# Substitutions at the interface of a PurS minibinder

The starting design was a helical minibinder of 94 residues, set against bacterial PurS, a subunit of phosphoribosylformylglycinamidine synthase. Nothing was measured: every structure and outcome here is a computed prediction.

Target sequence: MFNAKICVRFKNGVLDPQGAAIKGALNHLGFEAEDVRVGKLIEVKLKAGNLEEAKAKVRMMCEKLLANPVLEDFSFEVVEESI

Starting binder: SLKEAMKELREILEGFSIKELKELLRENIKKMKEAKEKYKNDPVAKAIIEYKASSAAGAPEYANMPDEKVTHEELMLQPLSILIQAIRIADALQ

This is the structural model for those sequences.
Amino acid sequence: MFNAKICVRFKNGVLDPQGAAIKGALNHLGFEAEDVRVGKLIEVKLKAGNLEEAKAKVRMMCEKLLANPVLEDFSFEVVEESI
Amino acid sequence: SLKEAMKELREILEGFSIKELKELLRENIKKMKEAKEKYKNDPVAKAIIEYKASSAAGAPEYANMPDEKVTHEELMLQPLSILIQAIRIADALQ
């Protein structure tokens, strides 16, 4: 059993409306934020024969569903779950 | 083939004016809303559609942005994104 931590975020230059709203809220509270970007952290447990197979499956999840290939980038880390 | 579809669609959209891109983007947003309604009683399809819509959350802002405040490239990526995600949704639901 493997655990994957997947980060999905907007590419540089892509408008992030939630980030813009949060920047405004932070500035209102007196924190001088320059740029705020909101991403997704997705944690997946999966079965695989080995670590390399697990990473390949996670990459396919990102490419087929989890990340918008036009507007987003993804990164991930996969670790084997201890018994 | 997804990579080929992205290249072909990008080349087509590069030929659109800013006003044509906004019109297409508004139609794309309308079609996404229609898809959400069509699949509201299918939990798997609904989840996929809603998740992918979250990755295009800036689309309405670009559709309403003054022409002088948006570049052609920035705007073109929005309908490209929605069209590519529609292909991926169709593939996922087969």

The binder met the target mainly through helices 3 and 4. On helix 3, Y51, K52, S54 and S55 gathered around target K40, L65 and L66, while binder E61 and Y62 covered target L15. On helix 4, L77, L80, S81 and I84 lay against target V70, and binder R88 hydrogen-bonded to the nearby target backbone.

All substitutions were in the binder. Each mutant was made from, and compared with, the best design so far, called the incumbent.

## 1. M6R and A57P

Together, M6R and A57P were predicted to be neutral, and neither was kept. Binder M6 had rested on target P69; arginine hydrogen-bonded to that residue's backbone and touched target V70. Proline reached target F10 and P17, where alanine had only grazed P17, but the added contacts brought no net benefit.

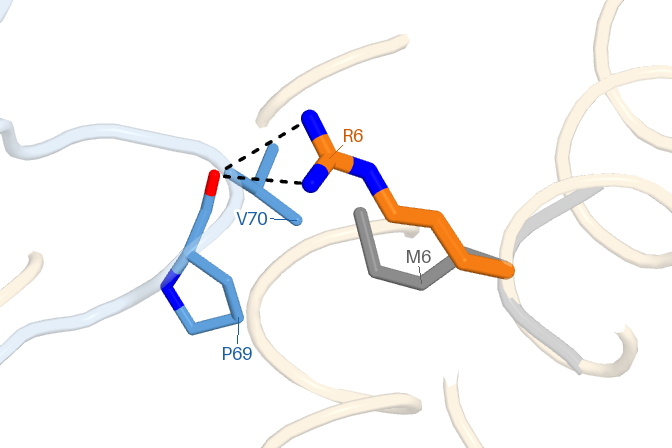
M6R beside target P69 and V70, with the old side chain gray, the new one orange and target residues blue. Dashes in these pictures mark polar contacts in a single prediction; the discussion ignores those that don't recur across predictions.

## 2. K52F, G58L and L77I

Predicted binding was essentially unchanged by K52F, G58L and L77I, so the incumbent stayed. Phenylalanine still lay against target L65 but could not make lysine's hydrogen bond to its backbone. Binder L58 found no stable partner, and I77 exchanged target V70 for V14 and L71. Helix 3 also lost its contacts with target K40.

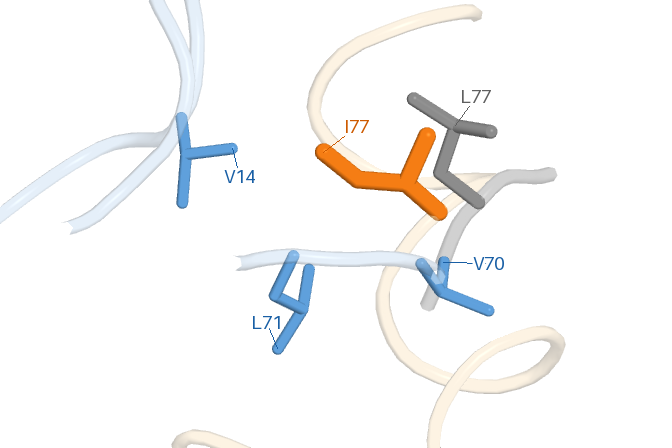
L77I with target V14, V70 and L71.

## 3. Y62A and L77F

Computed binding went down sharply with Y62A and L77F, and the mutant was discarded. Tyrosine had covered target L15 and hydrogen-bonded to its backbone, while leucine had touched target V70. The model could not place the mutant reliably, so either the missing tyrosine ring or the added bulk at 77 may have been responsible.

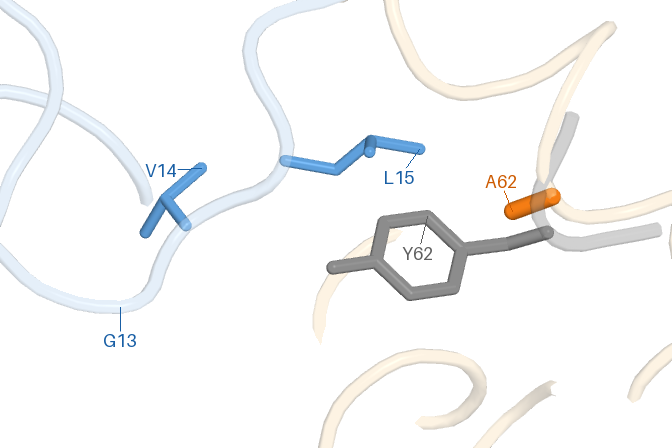
Y62A near target G13, V14 and L15.

## 4. E61L and R88A

The mutant carrying E61L and R88A was far less likely to bind, by the model, and was dropped. Its pose was uncertain. Alanine could not reproduce arginine's hydrogen bonds to the backbone of target E63, K64 and A67. That was a plausible cost, although inseparable from replacing the glutamate beside target L15 and P17.

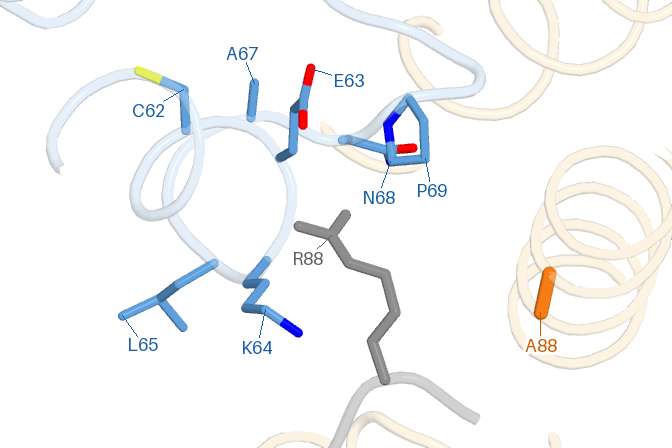
R88A overlaid on the incumbent's pose, with target E63, K64, A67 and P69.

## 5. Y51R, A57E and L77F

Y51R, A57E and L77F were predicted to be strongly deleterious as a set, and were not retained. No dependable pose emerged. Binder Y51 had nestled among target K40, I42, L65 and L66, a largely nonpolar site that may suit arginine poorly. Glutamate near target P17 or phenylalanine near target V70 could also have contributed.

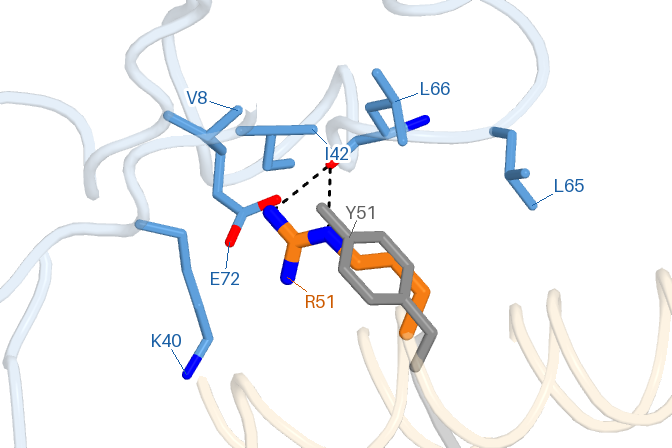
Y51R among target K40, I42, L65 and L66.

## 6. Y51W and G58I

With Y51W and G58I, predicted affinity held about level, and the incumbent remained. Tryptophan kept tyrosine's partners and added a hydrogen bond to the backbone of target L65, suggesting that the site accepts a larger aromatic donor. Isoleucine reached target F10 and L71. Lost hydrogen bonds from binder S54 and S55 to target K40 may have offset these gains.

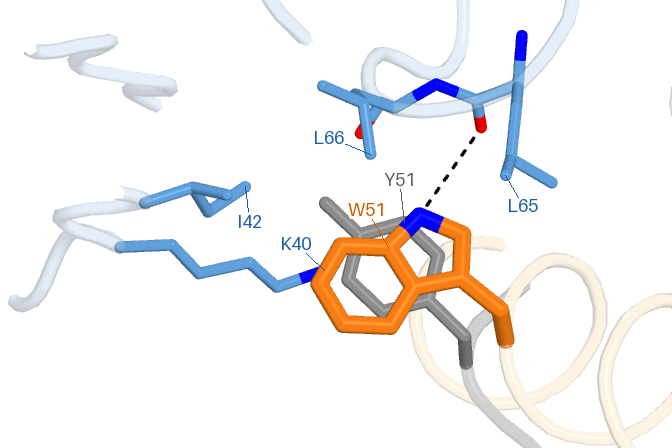
Y51W with target K40, I42, L65 and L66.

## 7. M65R and S81D

Predicted binding was greatly reduced by M65R and S81D, and both were rejected. Binder M65 had only brushed target L15, whereas binder S81 had hydrogen-bonded to target N68 while touching V70 and L71. Burying a carboxylate beside those nonpolar side chains could be costly, but the mutant's placement was too uncertain to confirm this.

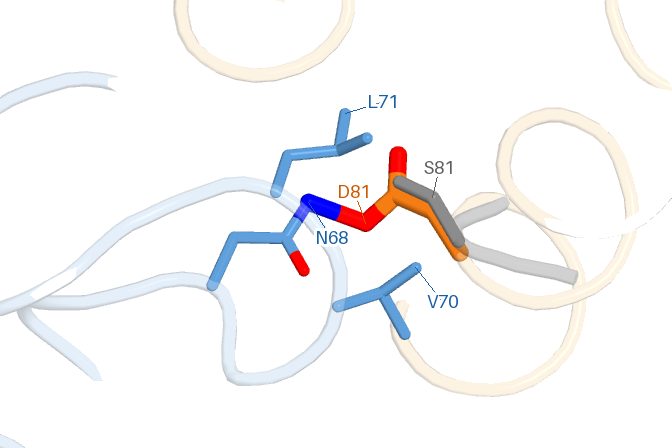
S81D beside target N68, V70 and L71.

## 8. E61I and S81G

E61I with S81G caused a large decrease in predicted affinity, leaving the incumbent in place. Isoleucine introduced a branched side chain where glutamate had met target L15 and P17, and glycine removed the hydroxyl that had bonded to target N68. Without a trustworthy pose, neither substitution could be singled out.

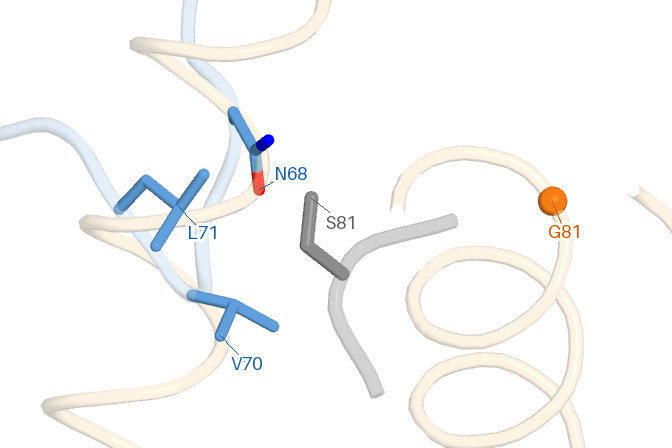
S81G overlaid on the incumbent's pose, with target N68, V70 and L71.

## 9. Q78D and S81R

By the model, Q78D and S81R made the design much less likely to bind, and they were set aside. The complex could not be modelled with confidence. Both placed charge near target L71, and arginine probably needed more room than serine had occupied against that loop.

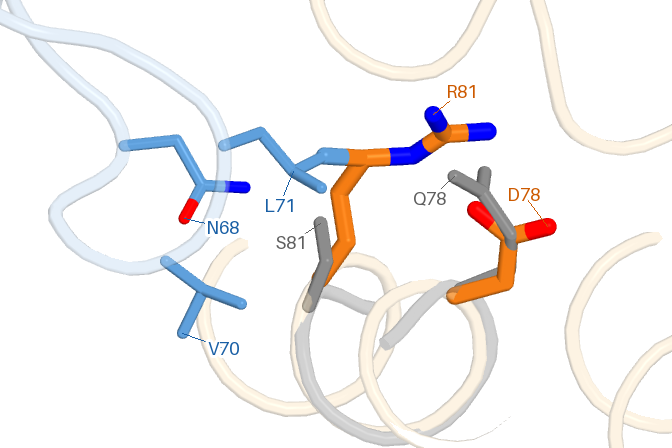
S81R and Q78D near target N68, V70 and L71.

## 10. S55T, G58W and Y62S

After S55T, G58W and Y62S, computed binding went down steeply, and none was kept. No clear binding mode remained. Threonine may have disturbed serine's hydrogen bonds to target K40 and E72, tryptophan may have crowded target L15 and P17, and Y62S removed the ring covering target L15.

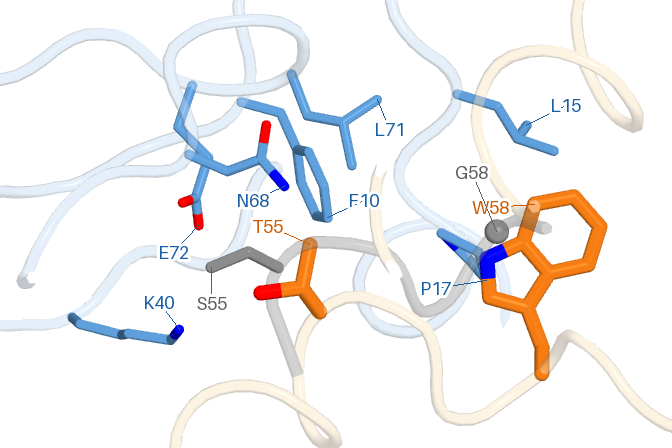
S55T and G58W with target F10, L15, P17, K40, N68 and E72.

## 11. A57Q and R88Y

Predicted binding was improved by A57Q and R88Y, and this mutant became the incumbent. Glutamine extended onto target F10 and P17, a surface alanine had scarcely reached. Tyrosine retained contact with target P69 and a hydrogen bond to the backbone of E63, but gave up those to K64 and A67. Arginine's full network thus appeared dispensable, though either substitution could have supplied the gain.

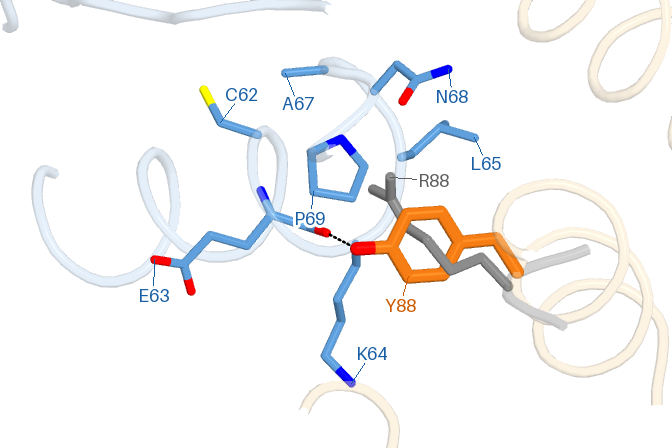
R88Y beside target E63, K64, A67 and P69.

## 12. K36Q and S81G

Predicted affinity increased with K36Q and S81G, and both were carried forward. Binder position 36 made no lasting target contact before or after. Serine had pressed against target V70 and L71; glycine instead hydrogen-bonded to target N68 through its backbone, and binder I84 gained contact with target P69. Removing the side chain may have let the helix settle closer. S81G had also appeared in mutant 8, so that loss probably reflected E61I or the different background.

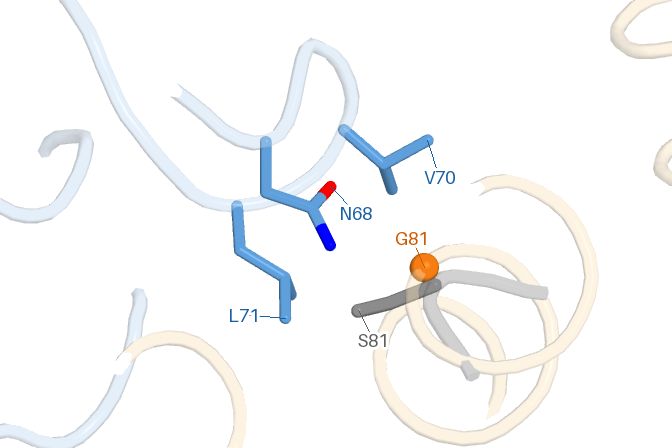
S81G with target N68, V70 and L71.

## 13. A56N and L77Q

A56N and L77Q left computed binding about where it was and were not adopted. Asparagine only skimmed target N68 and L71. Glutamine lay against target V70 as leucine had, suggesting that binder position 77 did not require a fully nonpolar side chain.

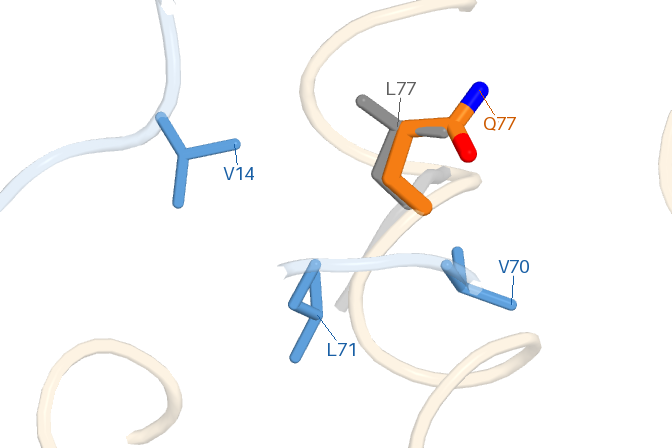
L77Q near target V14, V70 and L71.

## 14. K52F and Q57I

The pairing of K52F and Q57I was predicted to be deleterious, so the incumbent stood. Isoleucine kept contact with target F10 and P17 and added Q18, while phenylalanine again forfeited the hydrogen bond to target L65. Mutant 2 had tolerated that loss, so the contacts did not fully explain the decline.

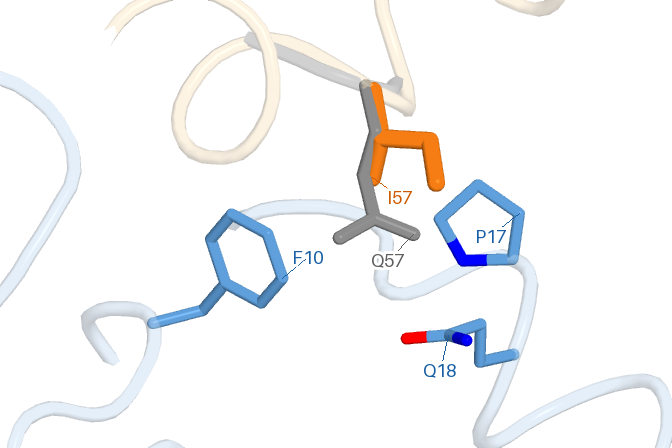
Q57I beside target F10, P17 and Q18.

## 15. M6G and S54D

M6G and S54D reduced predicted binding and were discarded. Aspartate turned serine's hydrogen bond with target K40 into a salt bridge, but glycine abandoned methionine's contact with target P69. Lost packing or a less stable helix 1 may have outweighed the charge pair, which itself must pay for shedding water.

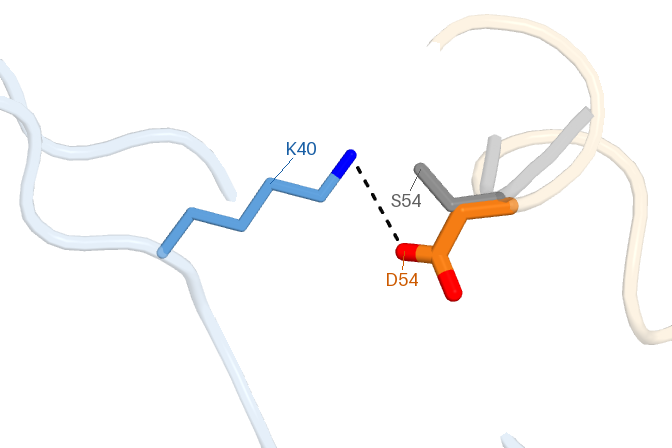
S54D with target K40.

## 16. E74D and I84S

Predicted affinity decreased sharply with E74D and I84S, and neither was retained. Binder position 74 stayed at the fringe, near target G13. Serine, however, hardly reached the loop where isoleucine had covered target P69 and V70, and binder Y88 lost its hydrogen bond to target E63. The missing nonpolar bulk at 84 was the likelier cause.

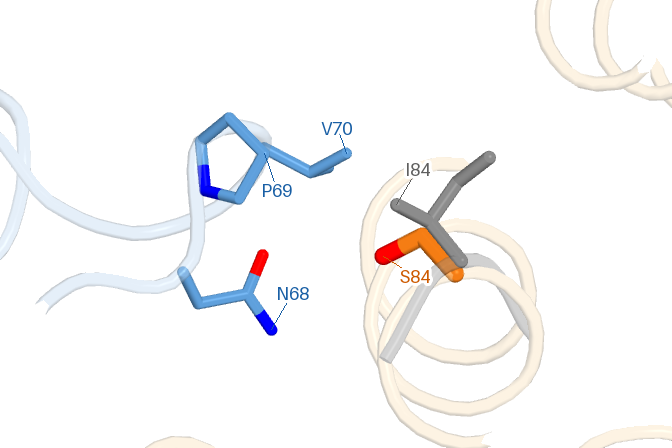
I84S beside target N68, P69 and V70.

## 17. Q57R and E61Q

With Q57R and E61Q, the design was about as likely to bind, by the model, and the incumbent stayed. Glutamine preserved glutamate's contacts. Arginine added a salt bridge to target D16 and a hydrogen bond to the backbone of target V38, but its charge lay close to target K40, where repulsion may have cancelled the benefit.

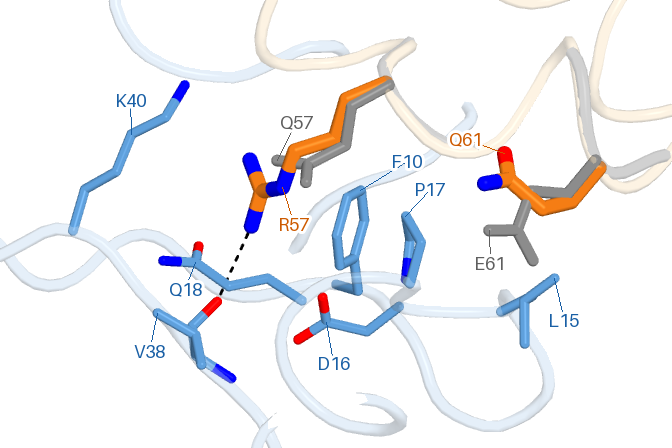
Q57R and E61Q with target F10, L15, D16, P17, V38 and K40.

## 18. K52R, Q57I and Y62F

The combination of K52R, Q57I and Y62F was predicted to be highly deleterious and was rejected. Arginine left target L65 for N68, isoleucine lost hold of target F10 and P17, and phenylalanine lacked the hydroxyl that had bonded to the backbone of target L15. Helix 4 also lost contacts with target N68 and V70, suggesting a broader shift in the interface.

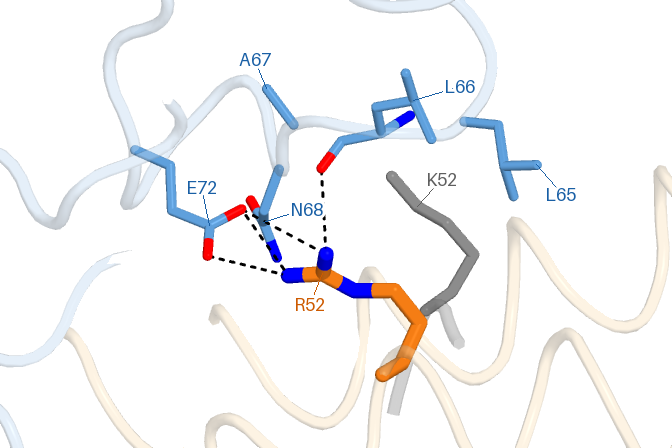
K52R near target L65, L66, N68 and E72.

## 19. E61V, L77Q and Y88M

Computed binding went up with E61V, L77Q and Y88M, making this mutant the incumbent. Valine gave target L15 a nonpolar neighbour in place of a charged one, and glutamine maintained contact with target V70. Methionine gave up tyrosine's hydrogen bond to target E63 but lay across K64, L65 and P69. Binder I48 also reached target L65, while binder Y62 lost its hydrogen bond. Better nonpolar packing was a plausible explanation, though no substitution was tested alone.

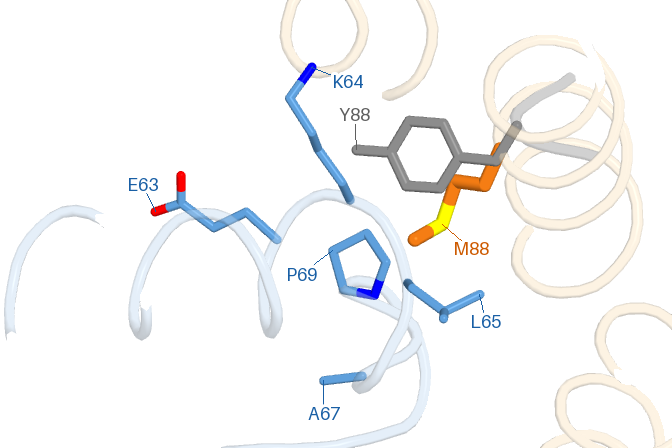
Y88M with target E63, K64, L65 and P69.

## The final design and what PurS asks of a binder

Mutant 19 was the best design overall, with a confidently modelled interface and predicted binding far above that of the start. It carried K36Q, A57Q, E61V, L77Q, S81G and, by way of tyrosine, R88M.

Final binder: SLKEAMKELREILEGFSIKELKELLRENIKKMKEAQEKYKNDPVAKAIIEYKASSAQGAPVYANMPDEKVTHEELMQQPLGILIQAIMIADALQ

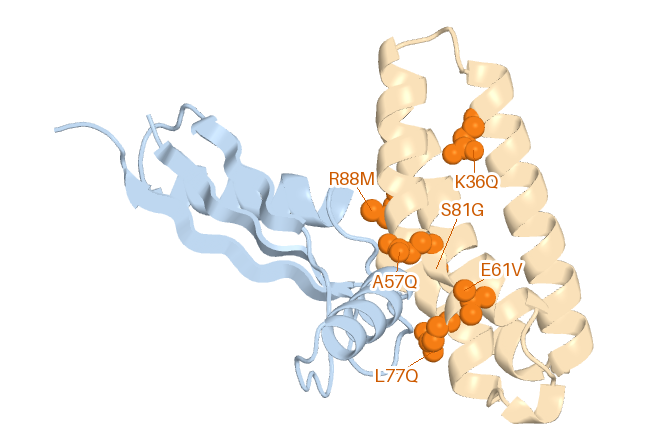
The final complex, with the target pale blue, the binder pale orange and side chains that differ from the start as orange spheres.

The predictions favored close, largely nonpolar coverage of the target loop around P69 and V70, supplied by binder M6, L80, I84 and M88. Binder position 81 suited a very small residue, with glycine joining Q85 in hydrogen-bonding to target N68. Binder position 77 accepted leucine, isoleucine or glutamine.

On helix 3, the model favored an aromatic hydrogen-bond donor at 51 facing target L66, lysine at 52 against target L65, and small polar residues at 54 and 55 for target K40 and E72. Glutamine at 57 covered target F10 and P17, while valine at 61 and tyrosine at 62 covered target L15. Hydrophobicity alone was no guarantee at 61, since leucine and isoleucine appeared in mutants with much poorer predicted binding.

The changes to avoid, inferred from combined substitutions, were charge at binder positions 51 or 81, phenylalanine at 77, and smaller side chains at 6, 62 or 84. Mutants that added salt bridges brought no predicted gain, whereas those that advanced generally added packing, even at the expense of hydrogen bonds.